# Side-chain changes in an antibody Fv against an ArsR-type helix-turn-helix protein

The surface covered by this antibody Fv centred on a helix, the loop leaving it and part of a neighbouring helix, where exposed hydrophobic side chains lay among charged ones. It belonged to an ArsR-type helix-turn-helix domain protein from the Terrabacteria group. All structures and binding outcomes described here came from computation, not measurement.

Target sequence: MLNDNLFEVLAEPNRRTILDYLRVKECTVGEMVDLMQLSQPGVSKHLRILREAGLVSLRKEAQRHVYSLNAKPLEEIHDWLMPYRQFWTNKLDHLERLLDEDETP

Starting Fv: VH: QVQLVQSGAEVKKPGASVKVSCKASGYNFKFYIMNWMRQAPGQGLEWMGWIFALYNVTKYADKFQGRVTFTLDTSISTAYMELSRLRSDDTAVYYCARGAENYDPGDYWGQGTLVTVSS VL: DVVMTQSPLSLPVTLGQPASISCRSSQSLLSKNVTTQLHWYLQKPGQSPQLLIYKISNRASGVPDRFSGSGSGTDFTLKISRVEAEDVGVYYCMQDSYTGSTFGQGTKLEIK

Computed backbone of the complex, before any changes:
Amino acid sequence: MLNDNLFEVLAEPNRRTILDYLRVKECTVGEMVDLMQLSQPGVSKHLRILREAGLVSLRKEAQRHVYSLNAKPLEEIHDWLMPYRQFWTNKLDHLERLLDEDETP
Amino acid sequence: QVQLVQSGAEVKKPGASVKVSCKASGYNFKFYIMNWMRQAPGQGLEWMGWIFALYNVTKYADKFQGRVTFTLDTSISTAYMELSRLRSDDTAVYYCARGAENYDPGDYWGQGTLVTVSS
Amino acid sequence: DVVMTQSPLSLPVTLGQPASISCRSSQSLLSKNVTTQLHWYLQKPGQSPQLLIYKISNRASGVPDRFSGSGSGTDFTLKISRVEAEDVGVYYCMQDSYTGSTFGQGTKLEIK
């Protein structure tokens, strides 16, 4: 089921940027502050909002707090978008894709 | 399948510039970081920096800051590395790589581009 | 800057025998604000580098289980339980972060 709060969380450009960095490599708050060029309280606030939305996970690793992407909620957005593909593809090409469940890159 | 295909070998004189291209295919180019490395003859690997296509953000290793520029043409899924004020010790094979990532451990390197700097 | 120091730099090994390569970082990869991403690459003669081990101990796809990685903090080790002819090449450790990445000097493995 699509979570309406998820769209509000993703509307913020800074939170989308954080997710894009976390998609590549997991990060500490300090690394994210350097990447984002925002204040540490600002980054920490975004990370909290993302964690409460289920989009990031926090783990303690020795002496540091590491944030990682939890992409499961994004699968719901992907699934919601899939029926719309028929409006921007060739009809024969679109029909072929509906018969092919493998969405490989 | 993911492929990175680099431009051909170059011979340059000291003081010139070189621009190496790296054409990507098999994935959505703009969503991934591209790394650049080099390897001088008989030497080890050296990281030069990265570019994040989605945000057009770059990070350069301190050694190359001021001499290297990474650029992109997302319309043809191509990354570029330009190294200026070339010296003989810039002779190396230059690599682009969409290297190991936390959530996609795929390891995709270009074939390398030999740049020879000689008088 | 994090400096990665490998030893040995040259490693002649008898076919079928074990091999061990050490990699030491100048700073702990588990402290401060640095995320630990320590990888091992093999560059076979005439080829681009290829990933063997990522994040200390995870084997990349298609890498035989005779390769293993371990370590923490500043000390990391790549082991090959039984060296085979196709294992010849130069092995690199690499620490990887958004702020910068560095390679060790390389260890040349040869069959003697």

Residues are numbered sequentially along each chain, not by an antibody convention. Binder residues carry the label VH or VL, and unlabelled residues belong to the target.

In the starting design, CDR-H2 lay against Thr17, Asp20, Tyr21 and Leu35, while CDR-H1 and CDR-H3 met the end of the helix around Arg23 and Val24. VL covered the loop from Lys25 to Cys27. Each variant was compared with its parent, the best design up to that point.

## Phenylalanine in place of VH Leu54 and arginine in place of VH Tyr55

Both original residues rested against Asp20, and VH Tyr55 also hydrogen-bonded to it and touched Thr17. Predicted affinity decreased, and the starting design remained the parent. The variant could not be placed reliably on the target. Arginine can in principle pair with aspartate, but any such benefit apparently did not make up for disturbing two fitted neighbours.

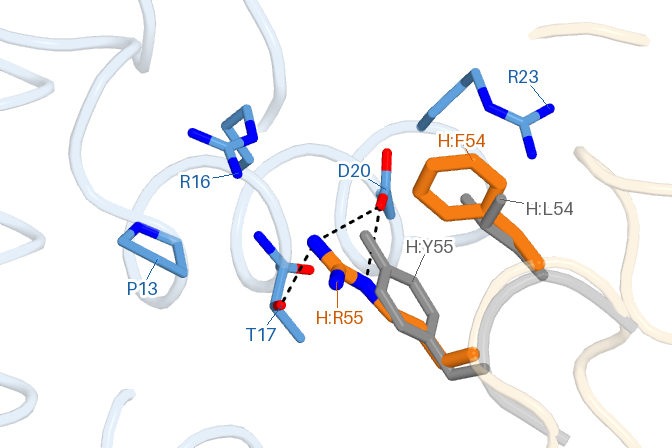
Phenylalanine in place of VH Leu54 and arginine in place of VH Tyr55 near Thr17 and Asp20, with old side chains gray, new ones orange and target residues blue. The close-ups each come from a single predicted structure, whose polar contacts are dashed; only those that persist from model to model count as bonds in the text.

## Tryptophan in place of VH Tyr103

This CDR-H3 tyrosine lay against Leu69 and hydrogen-bonded to its backbone. The variant was predicted to bind better and became the parent.

The tryptophan settled against Arg23 instead. Nearby, VH Glu101 gained a salt bridge to that arginine and VH Asn102 a main-chain hydrogen bond with it, while the backbone of VL Leu29 bonded to Arg64. A broad, electron-rich indole suits an arginine side chain, and it may have helped gather CDR-H3 around the helix end.

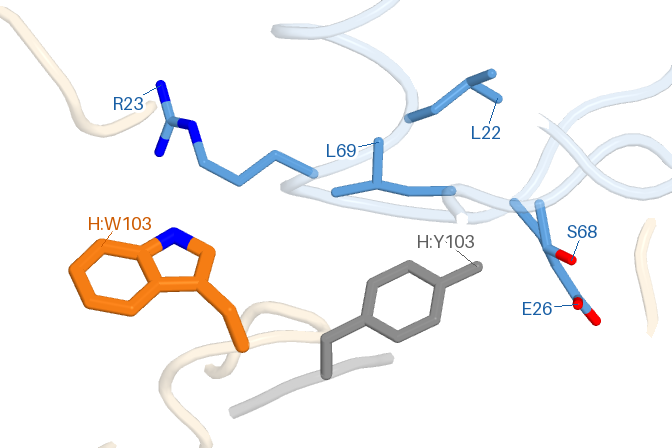
Tryptophan in place of VH Tyr103, shown with Leu22, Arg23 and Leu69.

## Tryptophan in place of VH Ile33

The isoleucine, in CDR-H1, made a hydrophobic contact with Val24. The change was predicted to diminish binding greatly and was dropped. No dependable model of the complex emerged, but a rigid double ring was probably too large for the space beside the valine.

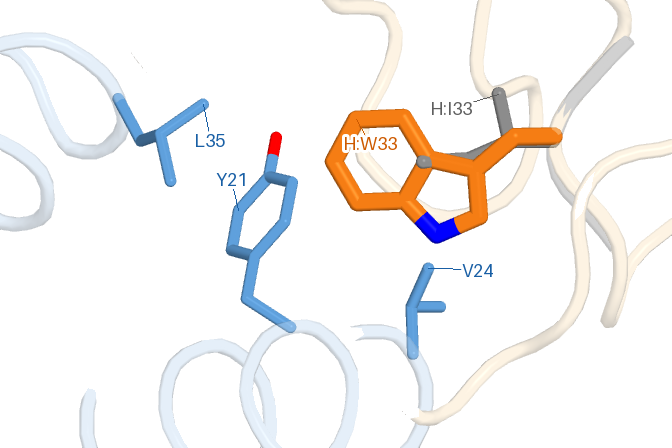
Tryptophan in place of VH Ile33, overlaid on the parent complex near Tyr21 and Val24.

## Tyrosine in place of VH Leu54 and glutamine in place of VL Ser97

VH Leu54 leaned on Asp20, whereas VL Ser97 in CDR-L3 only grazed Lys25 and Glu31. Predicted affinity decreased sharply, so the parent was kept. The binding geometry was uncertain. An aromatic ring in place of VH Leu54 had now featured in two setbacks, though always with a second change that could have been responsible.

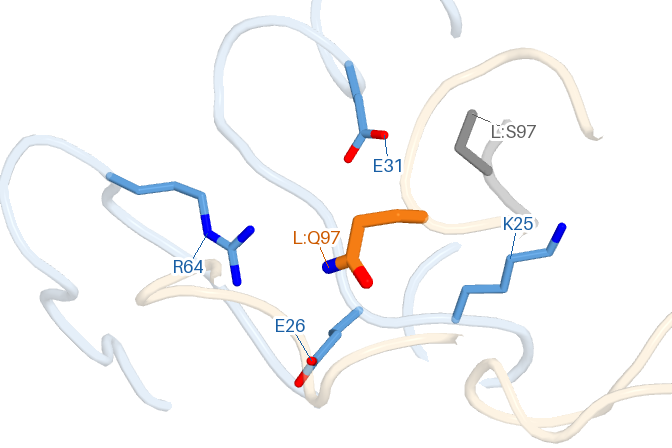
Glutamine in place of VL Ser97, overlaid on the parent complex near Lys25 and Glu31.

## Tryptophan in place of VL Leu30

This CDR-L1 leucine made only glancing contact with Glu61 and Arg64, on the target's strands. Predicted affinity was essentially unchanged, and the leucine stayed. The tryptophan lay against both residues, but VH Asn102 lost its packing with Val24 and its hydrogen bond to the Leu22 backbone. A gain at the rim may have been offset at the centre.

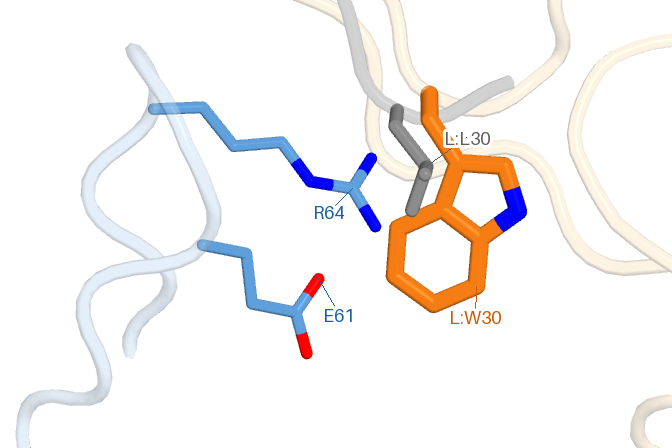
Tryptophan in place of VL Leu30, shown with Glu61 and Arg64.

## Isoleucine in place of VH Phe52

The phenylalanine ring of CDR-H2 covered Asp20 and Tyr21. The variant was predicted to bind far worse and was set aside. Its contacts could not be assigned with confidence. Because isoleucine is also hydrophobic, the result suggested that the reach and flat shape of the ring mattered.

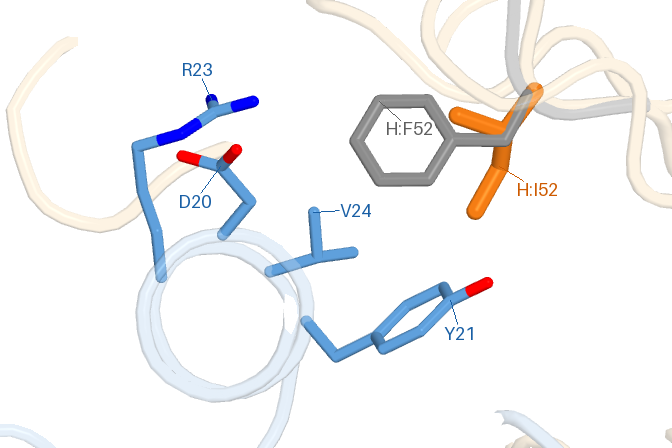
Isoleucine in place of VH Phe52, shown with Asp20, Tyr21 and Val24.

## Phenylalanine in place of VH Tyr55 and threonine in place of VL Ser31

VH Tyr55 touched Thr17 and hydrogen-bonded to Asp20, while VL Ser31 in CDR-L1 brushed Arg64. Together the changes were predicted to diminish binding severely, and neither was kept. No reliable bound arrangement was found. Phenylalanine lacks the hydroxyl that can bond to a carboxylate, which offered one explanation, but the added branch of threonine could also have contributed.

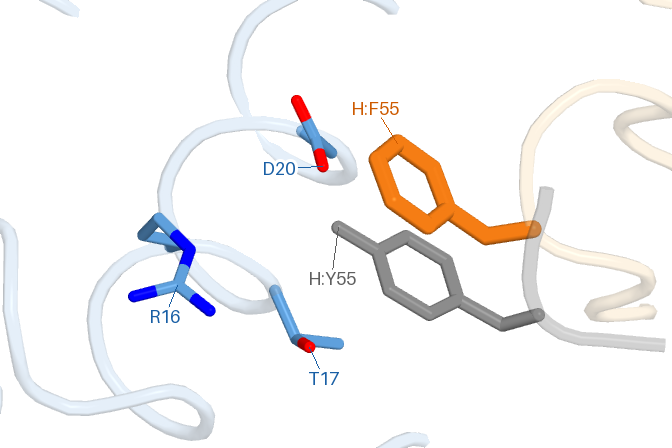
Phenylalanine in place of VH Tyr55, shown with Arg16, Thr17 and Asp20.

## Leucine in place of VH Trp50

At the start of CDR-H2, the tryptophan pressed against Leu35. A large decrease in predicted affinity followed, leaving the parent in place. The modelled complex was too uncertain to interpret, but leucine may have been too small to reach Leu35 or to support the surrounding binder loops.

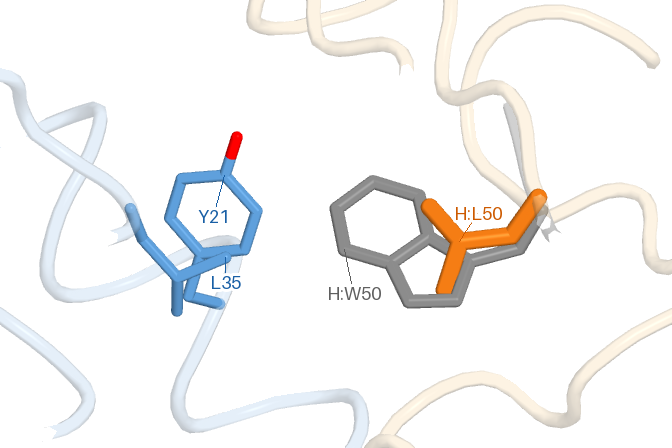
Leucine in place of VH Trp50, overlaid on the parent complex near Tyr21 and Leu35.

## Valine in place of VH Trp50 and tryptophan in place of VL Leu30

In the parent, VH Trp50 met Leu35, and VL Leu30 skimmed Glu61 and Arg64. This variant was predicted to bind much worse and was discarded. It gave no trustworthy structure. Since the VL change had been neutral alone, the valine was the likelier cause, consistent with a need for bulk opposite Leu35.

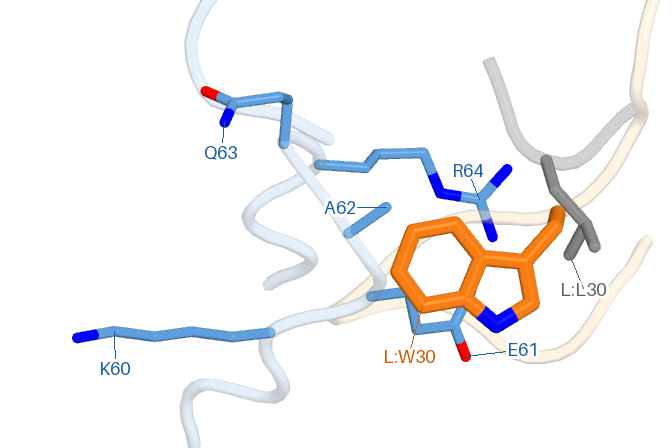
Tryptophan in place of VL Leu30, overlaid on the parent complex near Glu61 and Arg64.

## Glycine in place of VH Phe52

This change removed the side chain that lay over Asp20 and Tyr21. Predicted affinity decreased steeply, and the phenylalanine was retained. The Fv had no well-defined position on the target. Glycine presumably left a gap against the helix and may also have loosened CDR-H2.

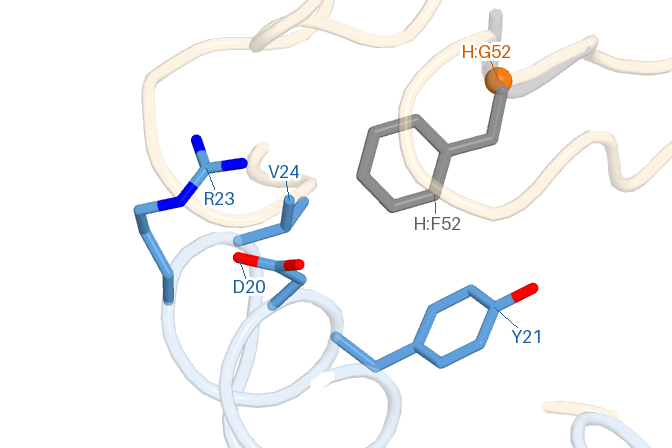
Glycine in place of VH Phe52, overlaid on the parent complex near Asp20 and Tyr21.

## Arginine in place of VL Ser31

The serine scarcely reached Arg64. Replacing it was predicted to diminish binding greatly, so the parent stood. Losing so light a contact did not explain the result, and the new contacts were uncertain. A long cationic side chain may have been crowded here or repelled by Arg64. Crowding would also fit the earlier variant with uncharged threonine at this position.

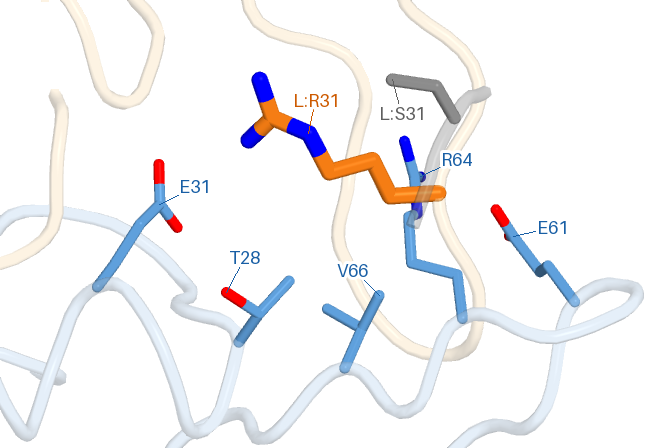
Arginine in place of VL Ser31, overlaid on the parent complex near Glu61 and Arg64.

## Tryptophan in place of VL Tyr98

This CDR-L3 tyrosine sat among Tyr21, Val24, Lys25, Cys27 and Leu35, and hydrogen-bonded to the Tyr21 backbone. Predicted affinity increased greatly, and the change joined VH Trp103 in the new parent.

The tryptophan kept those packing partners, added Glu31 and bonded to the backbone of Glu26 instead. The indole probably filled this largely nonpolar hollow more completely while still offering a hydrogen-bond donor. Elsewhere, VH Phe52 gained contact with Val24, VL Val34 with Glu31 and VL Thr35 with Val66. The improvement came although VH Glu101 lost its salt bridge to Arg23 and VH Asn102 its bonds to the Leu22 and Arg23 backbones.

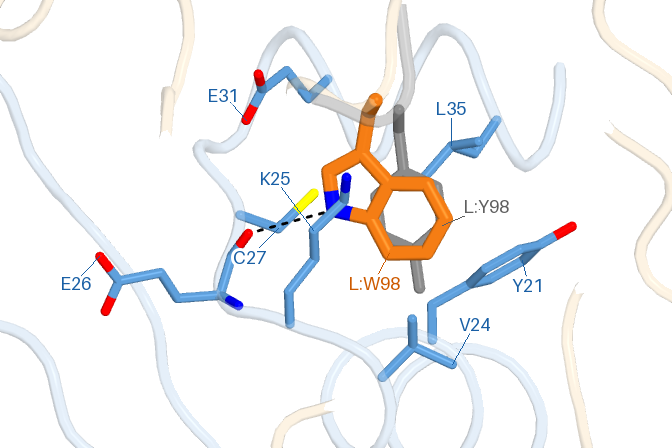
Tryptophan in place of VL Tyr98, shown with Tyr21, Val24, Glu26, Cys27 and Leu35.

## Serine in place of VH Glu101 and leucine in place of VL Trp98

VH Glu101 in CDR-H3 rested on Val24, and VL Trp98 occupied the hollow between the helices and loop. The variant was predicted to bind far worse and was not carried forward.

Serine still touched Val24. Leucine kept Tyr21, Lys25 and Leu35 but lost Val24, Cys27, Glu31 and the bond to Glu26. New contacts from VL Asp96 to Lys25 and VL Thr99 to Asp34 came with other losses in CDR-H2 and CDR-L1. An underfilled hollow was a plausible cause, although the two changes were not separated.

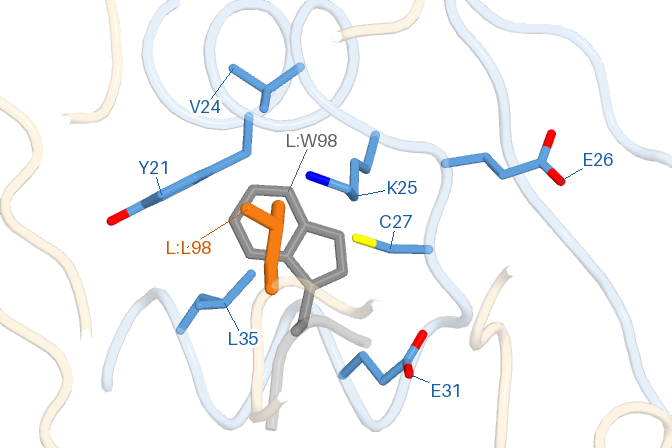
Leucine in place of VL Trp98, shown with Tyr21, Lys25, Cys27 and Leu35.

## Tyrosine in place of VL Asn33

This CDR-L1 asparagine hydrogen-bonded to Thr28 through its backbone. The change was predicted to diminish binding and was left out. The backbone bond survived and VH Glu101 regained its salt bridge to Arg23, but VH Phe52 lost contact with Val24 and VL Trp98 with Glu31. The ring made no new contact of its own and may have shifted the Fv away from closer packing.

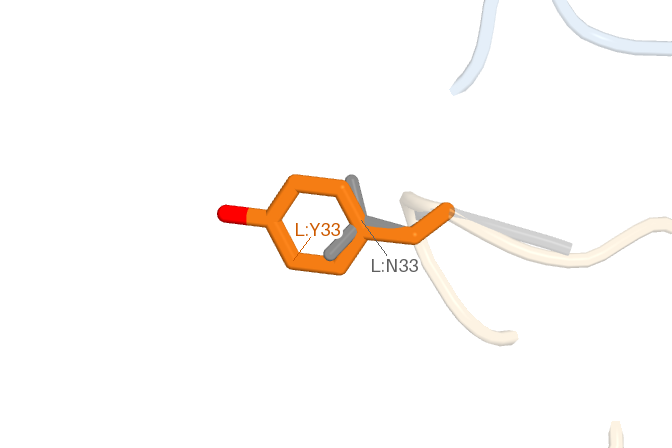
Tyrosine in place of VL Asn33, with no target residue near enough to be drawn.

## Threonine in place of VL Val34 and tyrosine in place of VL Gln37

Within CDR-L1, VL Val34 lay against Glu31 and bonded through its backbone to Arg64, while VL Gln37 hardly touched Lys25. The pair was predicted to boost binding, and both changes passed into the parent.

The threonine made no lasting target contact, but the tyrosine lay along Lys25 and Glu26 and hydrogen-bonded to the Glu26 backbone. VL Leu30 gained packing against Arg64, whereas the contacts of VH Phe52 with Val24, VH Asn102 with Lys25 and VL Asn33 with Thr28 were lost. A firmer hold on the target loop could explain the gain, but neither change was tested alone.

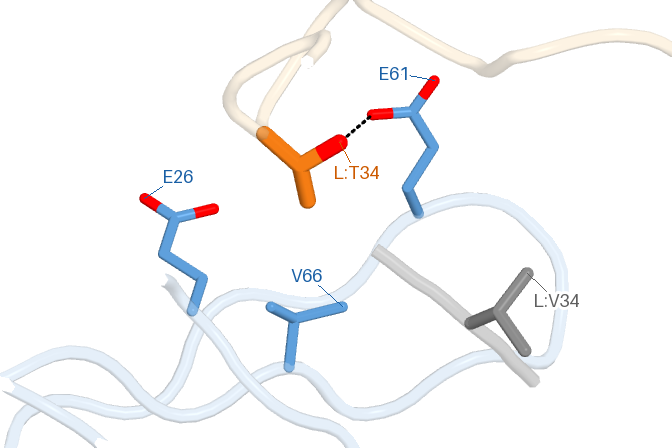
Threonine in place of VL Val34 near Glu26, Glu61 and Val66, with the earlier binder overlaid on the variant complex.

## Tryptophan in place of VH Phe52 and arginine in place of VL Thr35

In this parent, VH Phe52 rested on Tyr21, and VL Thr35 in CDR-L1 just reached Glu26. Predicted affinity decreased, and both changes were dropped.

The tryptophan spanned Asp20, Tyr21 and Val24, and the arginine formed a salt bridge with Glu26. However, VH Leu54 lost contact with Asp20, and the new positive charge lay close to Arg59. Either cost might have outweighed the added contacts.

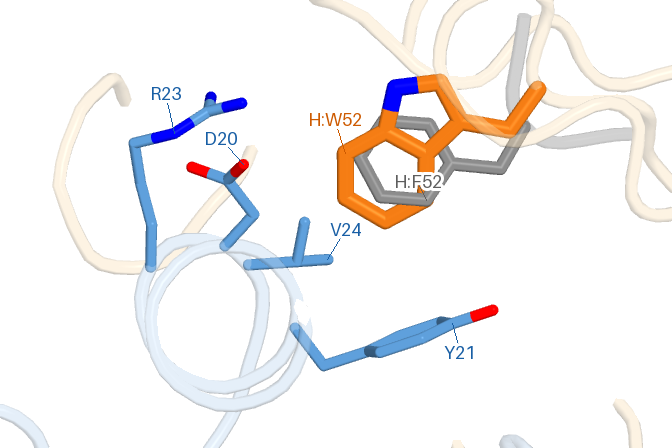
Tryptophan in place of VH Phe52, shown with Asp20, Tyr21 and Val24.

## Tyrosine in place of VL Asn33, beside VL Thr34

In the altered CDR-L1, the asparagine lay at the fringe of Arg59 and Glu61. The variant was predicted to bind about as well as the parent, which was retained. Tyrosine now leaned on Glu61 and bonded to it through its own backbone, perhaps offsetting the cost of its bulk. The effect of this change thus appeared to depend on the surrounding loop.

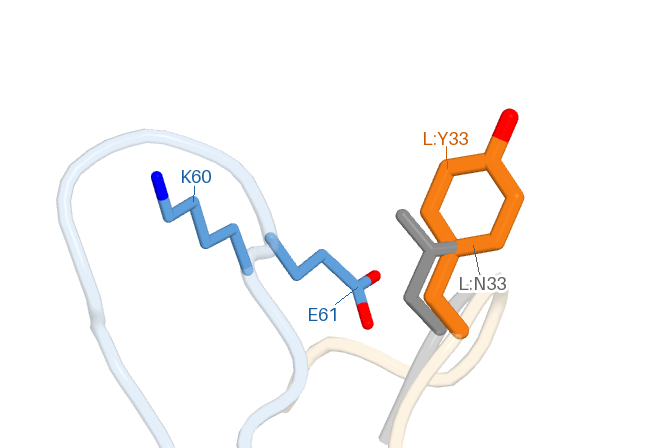
Tyrosine in place of VL Asn33, shown with Lys60 and Glu61.

## Alanine in place of VH Val57 and methionine in place of VL Ser97

VH Val57 in CDR-H2 lightly touched Tyr21 and Leu35, as VL Ser97 did Lys25. Predicted affinity held about level, and the changes were not adopted. Alanine only grazed Tyr21, and methionine Lys25 and Glu31. VL Asp96 gained a backbone hydrogen bond to Lys25 while VH Trp103 lost its main-chain bond with Arg23, so these shifts may have cancelled.

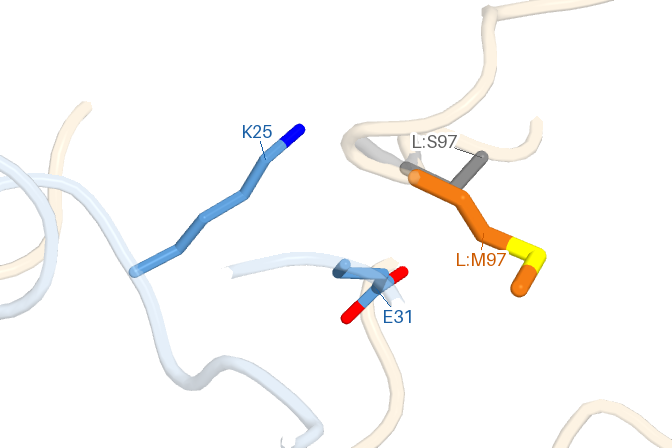
Methionine in place of VL Ser97, shown with Lys25 and Glu31.

## The resulting design and the target's preferences

The best design carried tryptophan in place of both VH Tyr103 and VL Tyr98, threonine in place of VL Val34 and tyrosine in place of VL Gln37. It was predicted to bind far better than the starting Fv, and its interface was modelled with confidence.

Final Fv: VH: QVQLVQSGAEVKKPGASVKVSCKASGYNFKFYIMNWMRQAPGQGLEWMGWIFALYNVTKYADKFQGRVTFTLDTSISTAYMELSRLRSDDTAVYYCARGAENWDPGDYWGQGTLVTVSS VL: DVVMTQSPLSLPVTLGQPASISCRSSQSLLSKNTTTYLHWYLQKPGQSPQLLIYKISNRASGVPDRFSGSGSGTDFTLKISRVEAEDVGVYYCMQDSWTGSTFGQGTKLEIK

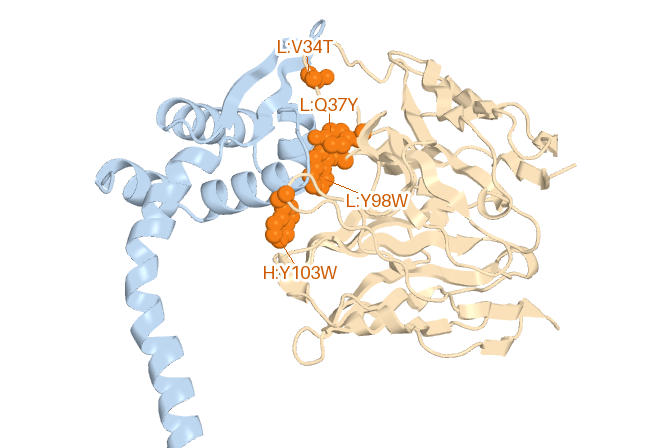
The whole final complex, with the target pale blue, the binder pale orange and side chains that differ from the start as orange spheres.

The predictions favored large aromatic side chains around the helix end and its loop. The clearest preference was for VL Trp98, which filled the hollow lined by Tyr21, Val24, Cys27 and Leu35 and bonded to the Glu26 backbone. VH Trp103 covered Arg23. VL Tyr37, favored together with VL Thr34, lay along Lys25 and Glu26, while VL Asp96 supplied a negative charge for Lys25.

Along the helices, the predictions favored keeping a compact hydrophobic residue at VH Ile33, a bulky ring at VH Trp50 and a phenyl ring at VH Phe52. VH Leu54 and the hydrogen-bonding VH Tyr55 also appeared worth keeping opposite Asp20, although that evidence came only from paired changes. Backbone hydrogen bonds from CDR-H1 and CDR-H3 to Arg23 and Val24, and from CDR-L1 to Glu61, rounded out the interface.

The changes to avoid, by these predictions, were shrinking the central aromatic residues, forcing bulk in at VH Ile33 or VL Ser31, and possibly placing positive charge near Arg59 or Arg64. Adding a large ring at the rim near Glu61 did not by itself increase predicted affinity.